Student: The target is an Hpt domain-containing protein from Treponema sp.: MTISDAIQKLMPKPEETLERFSGNQEFLEMFVRKFPEDETIPAVREACQGDDWQKILAAVHTLKGTSGNFGFEALFNACSTVVTAIRAQDYDGARANIPNVLSELDTVCNILAQVE

The starting nanobody, numbered sequentially, is: EVQLQASGGGLVQAGGSLRLSCAASGRTSSIYITAWFRQAPGKEREFVTAILRKDGDTSYTDSVKGRFTISRDNAKNTVYLEMNSLKPEDTAVYYCATADTMFSGIGLQYSSYDYWGQGTQVTVSS

Predicted complex (target, then binder):
């Protein structure tokens, strides 16, 4: 698929995302292509396999920020739920919602893997 | 943890050229992206160009495409901005900035960058 097709699938409000990139479409597309390669992704997958809640919080909070900048709303919301749960010391709720983070992350990465 | 030194500004006639340098020290291997911004009198800082440390991919604001070239020398931890065919509208204080991660450096807005050099003045006379 084209990068434009992937953006339409992943970003409900692509014009708002483009504004965060100062209207620079070339730069937005460059970073979108690099998202699956970002260090955050293996860090989240590794941290979420364990029970170190500070490590999980740090990794998922970083992924929340990156997904928010790109406007990956489903992934952003999944990360938000886990971050909120950890900060409230609701570790059972956080654990219950980690699969949704991983599933939404996989969806983004799989779509971007089909670009060109 | 990253310190940046911008240099190479000066006074030049329209149509002239300048080369700016942004030398980085400290935790330079953590740098993900280096960008140049500029601030003309009475305006906010605006994005000019950026380069990724790892693969050297670049982007430019439309008004400088074809005239400005950003490059990097990772061995010297230095990023360069070659400015050719300068116009009076290019007159500004030029700042370099870096960010360590995609989270920090994704935006092209001033607030998306973590570390800033002191500016270097570029003045283009007509």
């Amino acid at each position: 698929m084209t990068i434009s097709d992937a953006i339409q699938k992943l970003m409900p409000k692509p014009e708002e995302t483009l504004e965060r990139f100062s209207g620079n479409q070339e730069f937005l597309e460059m970073f979108v292509r690099k998202f699956p390669e970002d260090e955050t992704i293996p860090a989240v997958r590794e941290a979420c396999q364990g029970d170190d809640w500070q490590k999980i919080l740090a990794a998922v909070h970083t992924l929340k920020g990156t997904s928010g900048n790109f406007g990956f709303e489903a992934l952003f919301n999944a990360c938000s739920t886990v971050v909120t749960a950890i900060r409230a010391q609701d570790y059972d709720g956080a654990r219950a919602n980690i699969p949704n983070v991983l599933s939404e992350l996989d969806t983004v990465c799989n779509i971007l893997a089909q670009v060109e | 943890e990253v310190q940046l030194q911008a240099s190479g500004g000066g006074l030049v006639q329209a149509g002239g050229s300048l080369r700016l340098s942004c030398a980085a020290s400290g935790r330079t291997s953590s740098i993900y992206i280096t960008a140049w911004f500029r601030q003309a009198p009475g305006k906010e800082r605006e994005f000019v160009t950026a380069i990724l440390r790892k693969d050297g991919d670049t982007s430019y604001t439309d008004s400088v495409k074809g005239r400005f070239t950003i490059s990097r020398d990772n061995a010297k931890n230095t990023v360069y901005l070659e400015m050719n065919s300068l116009k009076p509208e290019d007159t500004a204080v030029y700042y370099c900035a870096t960010a360590d991660t995609m989270f920090s450096g994704i935006g092209l807005q001033y607030s998306s960058y973590d570390y800033w050099g002191q500016g270097t003045q570029v003045t283009v006379s007509s």

Tutor: Every structure, gain, loss or tie discussed here is a computational estimate rather than a measurement.

Student: Would L52V+S59R+M102L+G105A likely compromise the binder's hold?

Tutor: Yes, predicted binding falls, with no reliable pose. In the parent, meaning the best design so far, L52 and M102 pack against target F31 and K34, while S59 hydrogen-bonds to target N24. Any substitution here could be responsible.

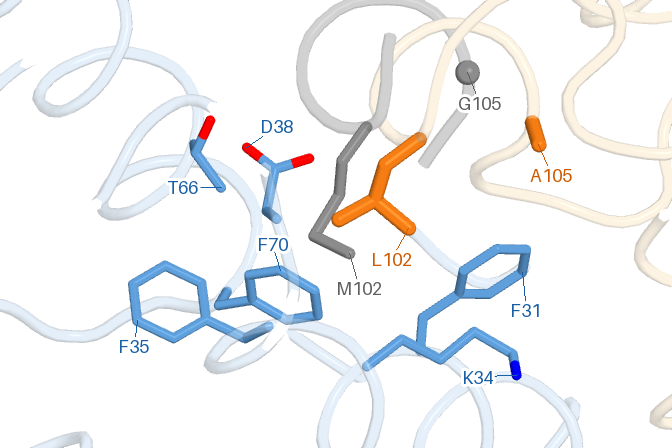
M102L and G105A near target F31, K34 and F35, with old side chains gray, new ones orange and target residues blue. Here and below, any dashes link polar atoms that lie close in one sampled model; the text goes by what most predictions agree on, which may be fewer bonds.

Student: How does binding shift with Y32H+D57S+G107Y+Q109G?

Tutor: Downward, in the prediction, and the pose is uncertain. Binder Y32 rests on target F31, and D57 forms a salt bridge with target K34. Serine cannot supply that charge, which may contribute.

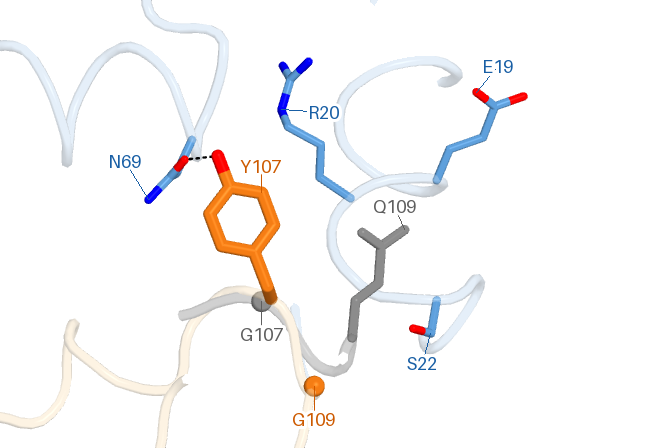
G107Y and Q109G near target E19, R20 and S22.

Student: What happens if we go with I33V+L52I+I106L+L108R?

Tutor: Modelled binding weakens, without a trustworthy pose. The original residues all lie against the target's aromatic patch of F21, F27, F31 and F70. Arginine might suit that greasy surface poorly, though reshaping the other side chains could also matter.

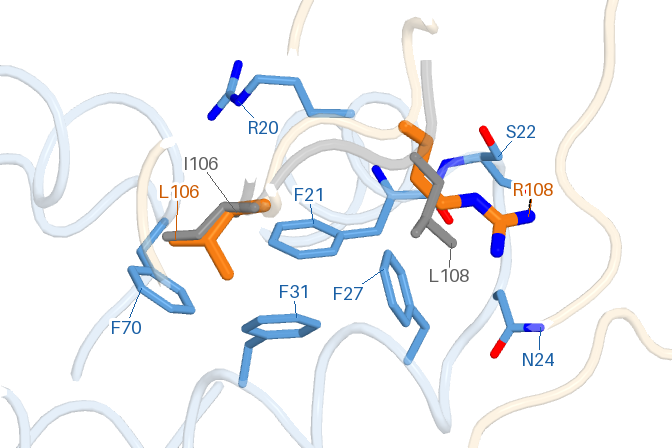
I106L and L108R near target F21, F27 and F70.

Student: Would T58L+G105I+L108Y+Q109E be preferred over the parent?

Tutor: No, the parent is predicted to bind better, and the variant finds no convincing placement. Binder T58, G105 and Q109 only graze the target, whereas L108 nestles against target F21, S22, N24 and F27. Extra bulk may crowd the interface.

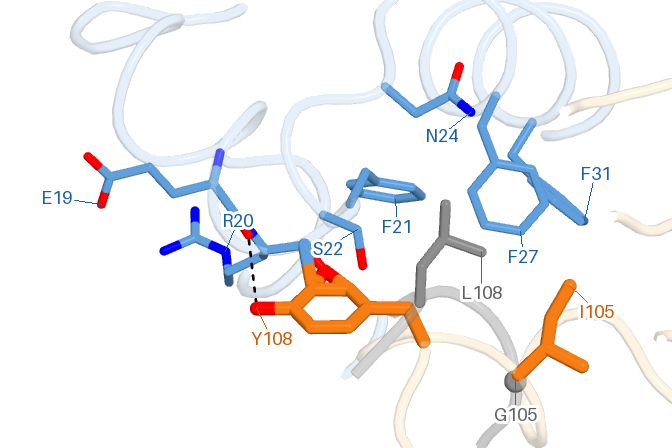
L108Y and G105I near target F21, F27 and F31.

Student: Is the binder improved by Y32F+D55G+L108F+Y113D?

Tutor: It appears not; computed binding worsens, with no dependable pose. Glycine removes the charge pairing binder D55 with target K34, and phenylalanine enlarges the side chain beside target F27. Their effects cannot be separated.

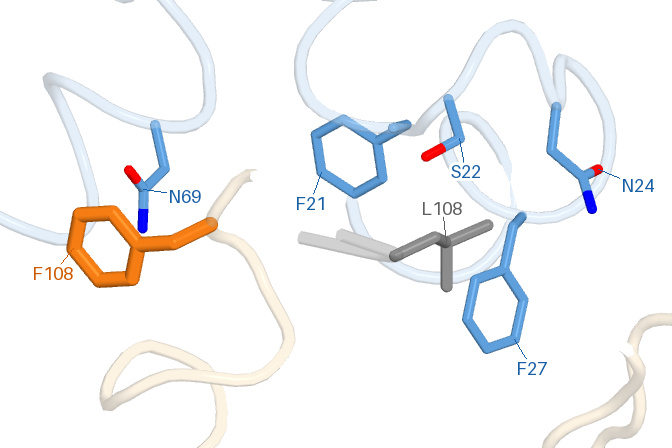
L108F, laid onto the parent's pose, near target F21, N24 and F27.

Student: Would L52V+F103T+I106V+G107S likely loosen the hold?

Tutor: Unlikely; it is predicted to tighten, so this becomes the parent. In the CDR3 loop, V106 keeps isoleucine's contacts with target F21, N69 and F70 and adds F31. T103 hydrogen-bonds to target T66, replacing phenylalanine's packing on G65 and backbone bond to N69. V52 retains only target K34, and S107 still just brushes R20. Smaller side chains may seat the loop better, but no substitution earns individual credit.

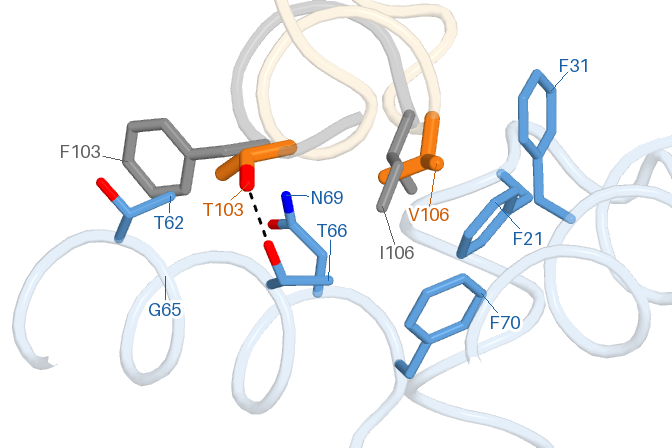
I106V and F103T near target F21, F31, T66 and N69.

Student: How does binding shift, if at all, with D55S?

Tutor: It is predicted to drop sharply, leaving no reliable pose. This lone substitution removes the CDR2 carboxylate that pairs with target K34. I infer that the salt bridge is an anchor which a neutral hydroxyl cannot replace.

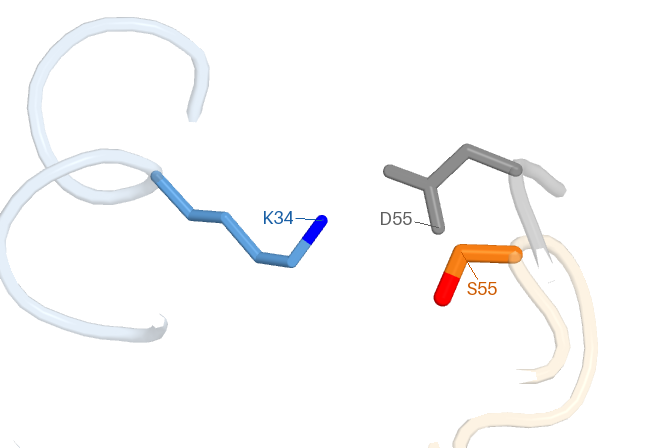
D55S beside target K34.

Student: What happens with I33W+D55Y+T58I+V106P?

Tutor: Expected binding gets much weaker, and the placement is unresolved. Binder D55's charge disappears again, which might suffice. Tryptophan also adds bulk where I33 meets target F27 and F31, and proline constrains the backbone where V106 meets the aromatic patch.

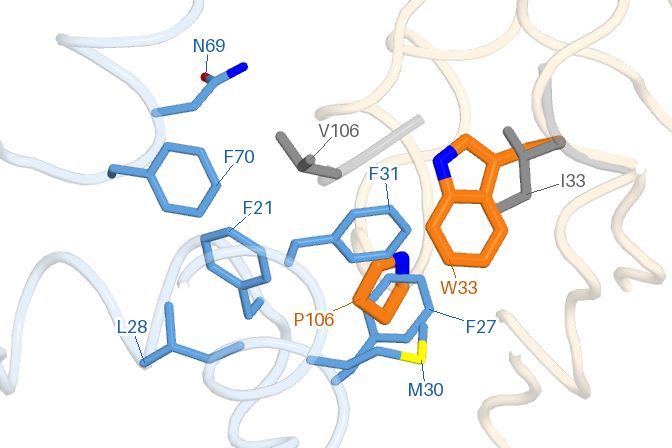
V106P and I33W, laid onto the parent's pose, near target F21, F27 and F31.

Student: Would Y32F+D55G+G105L+L108M engage the target better than the parent?

Tutor: No, the parent is strongly favored computationally, and the variant has no credible pose. This fits a need for binder D55 opposite target K34. Leucine may also lack room where G105 skims target F27 and F31.

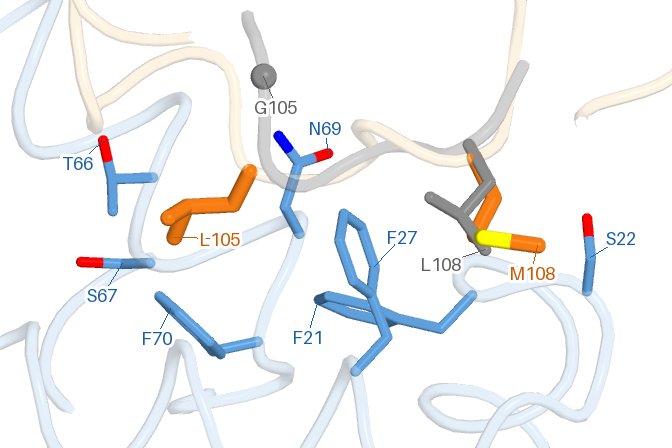
L108M and G105L, laid onto the parent's pose, near target F21, F27 and N69.

Student: Is the binder improved by A50I+S59F+T103L+S104E?

Tutor: It appears so in the predictions, and all these substitutions carry forward. I50 stays on target F27, while F59 extends serine's F27 contact to N24, E26 and M30. L103 trades threonine's hydrogen bond for packing on target K34, F35, D38, T66 and F70, plus a backbone bond to N69. Position 104, previously free, now lies against target G65 and T66.

Elsewhere, binder K54 gains a salt bridge with target E39 and V106 reaches F27, while I33 leaves F27 and M102 leaves F31 and K34. Broader packing plausibly explains the combined gain.

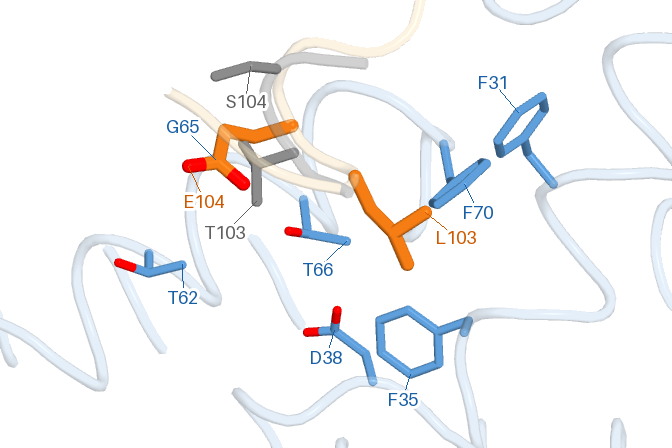
T103L and S104E near target F35, G65, T66 and F70.

Student: Would D57S+T58S+F59G+V106R likely compromise the hold?

Tutor: Yes, severely, according to the model, and the pose shifts. S57 offers target K34 a hydrogen bond instead of a salt bridge. G59 scarcely reaches target F27, and R106 gives up valine's aromatic neighbors, merely grazing N69. Binder K54 also loses target E39. Both charge pairing and hydrophobic cover seem to suffer.

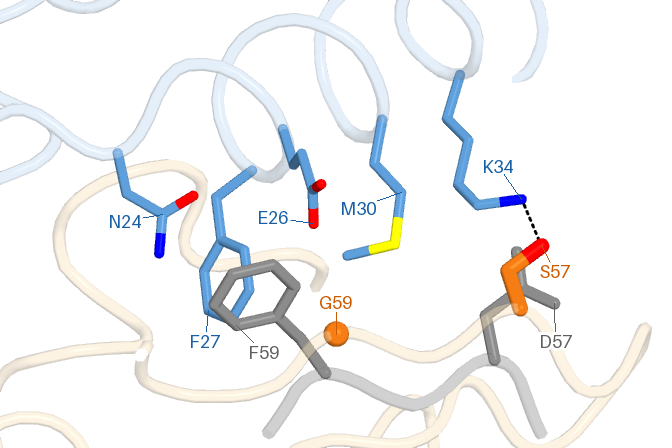
F59G and D57S near target F27, M30 and K34.

Student: How does binding shift with S111D?

Tutor: Downward, by prediction. Neither serine nor aspartate at this CDR3 position steadily touches the target, so the contacts don't explain the loss.

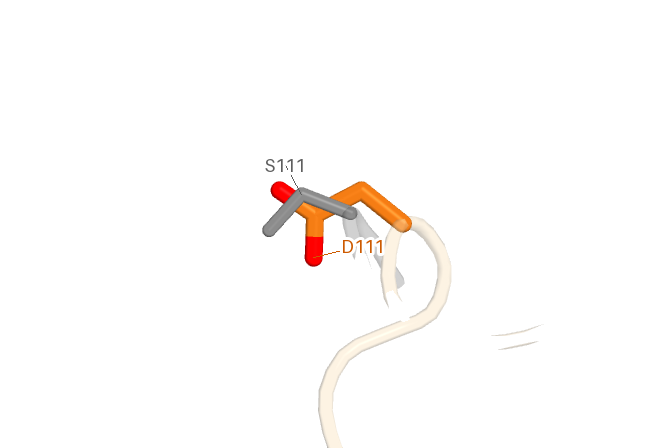
S111D, with no target residue close enough to draw.

Student: What happens if we choose T58S+F59S+E104S+Y113F?

Tutor: Computed binding weakens. S59 only skims the target surface that phenylalanine covers, and S104 lets go of target G65 and T66. Binder M102 regains contacts, but L103 loses target K34 and F35, and K54 loses E39. This suggests that F59, E104 or both matter, since contacts at binder positions 58 and 113 are unchanged.

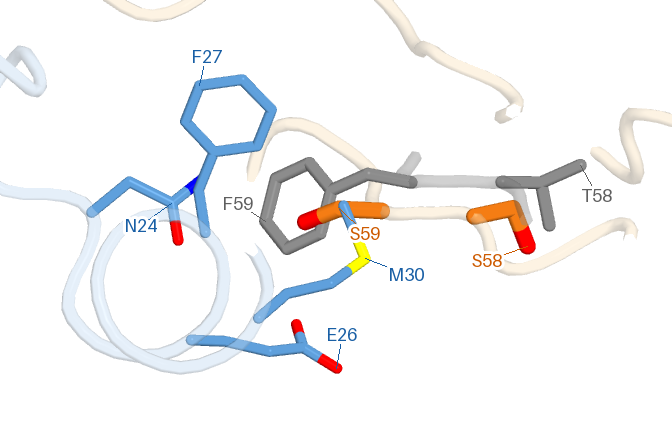
F59S and T58S near target N24, E26, F27 and M30.

Student: Would D57E+F59K+V106I+S107A be preferred over the parent?

Tutor: No, predicted binding is far poorer, with no settled pose. Glutamate keeps the charge that binder D57 presents to target K34, but lengthens its reach. Lysine replaces the ring lying on target F27 and M30, and isoleucine enlarges V106. Any of these might disturb the fit.

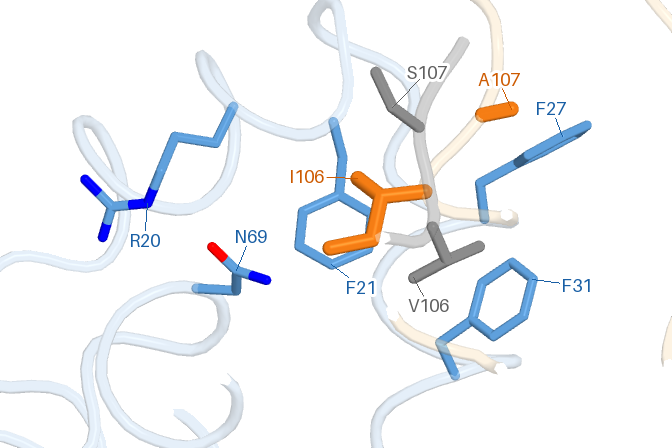
V106I and S107A near target F21, F27 and F31.

Student: Is the binder improved by M102G?

Tutor: It appears so, with a large predicted gain, making this the parent. Methionine, well packed in the starting design, by now only brushes target D38 and E39, and glycine makes no steady contact. Binder E104 gains a backbone hydrogen bond to target T66, while Q109 loses its bond to S22. Removing an underused side chain and freeing the backbone may help CDR3 settle.

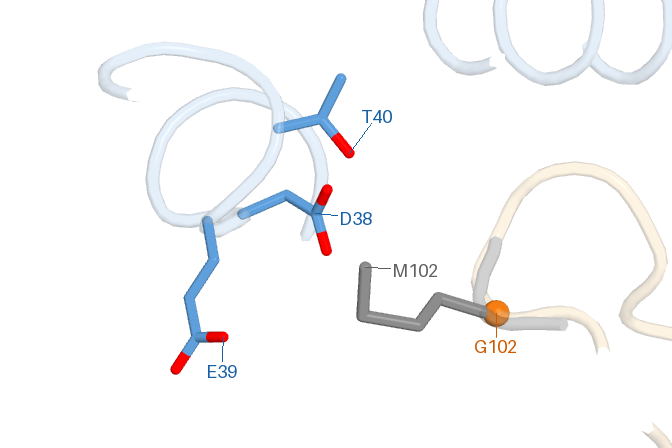
M102G near target D38, E39 and T40.

Student: Would I50W+D57Y+L103S+S107M likely compromise the hold?

Tutor: Yes, the predicted loss is large, and no clear pose emerges. Serine is too small to reproduce L103's packing around target F31, F35 and F70. Tyrosine removes D57's charge opposite target K34, and tryptophan may crowd target F27. None is tested alone.

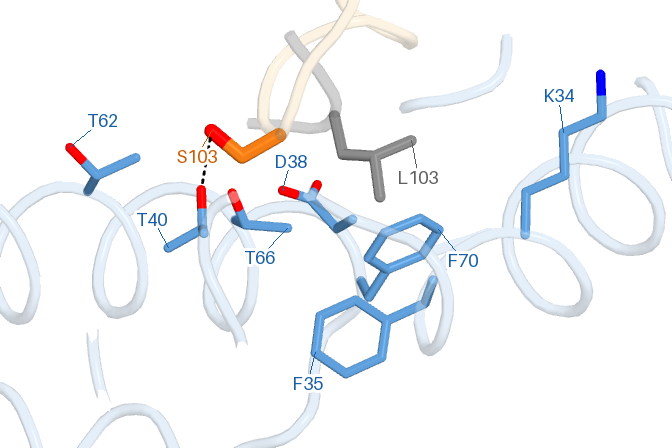
L103S near target F35, T66 and F70.

Student: Which design comes out best overall?

Tutor: The one carrying A50I+L52V+S59F+M102G+F103L+S104E+I106V+G107S. It has a confidently modelled interface and is predicted to bind far better than the start: EVQLQASGGGLVQAGGSLRLSCAASGRTSSIYITAWFRQAPGKEREFVTIIVRKDGDTFYTDSVKGRFTISRDNAKNTVYLEMNSLKPEDTAVYYCATADTGLEGVSLQYSSYDYWGQGTQVTVSS

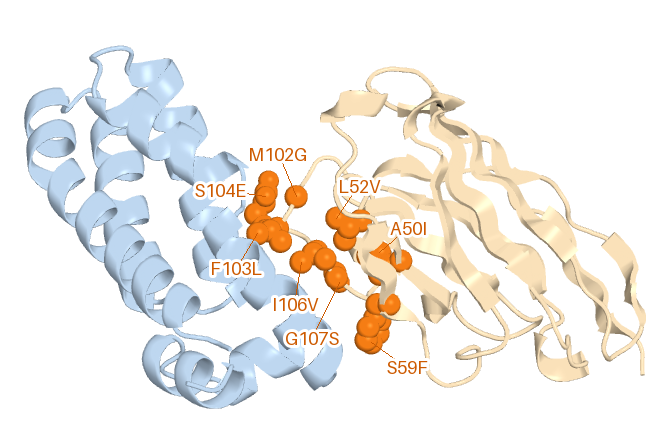
The final complex, with the target pale blue, the binder pale orange and side chains differing from the start as orange spheres.

Student: So what does this target want from a binder?

Tutor: The predictions favor hydrophobic cover for its helical, phenylalanine-rich face. That means aliphatic side chains at binder I33, I50, V52, L103, V106 and L108, with rings at Y32 and F59. Around this core, they favor binder D55 and D57 pairing with target K34, and binder K54 and K65 pairing with target E39 and E26. CDR3 does best with glycine at 102 and backbone hydrogen bonds from L103, E104 and V106 to target T66 and N69.

The clearest things to avoid are losing D55's charge and introducing aspartate at binder position 111. Shrinking F59, placing arginine at 106 or 108, and adding bulk at 105 or 108 also look unfavorable, though that evidence comes only from combined substitutions.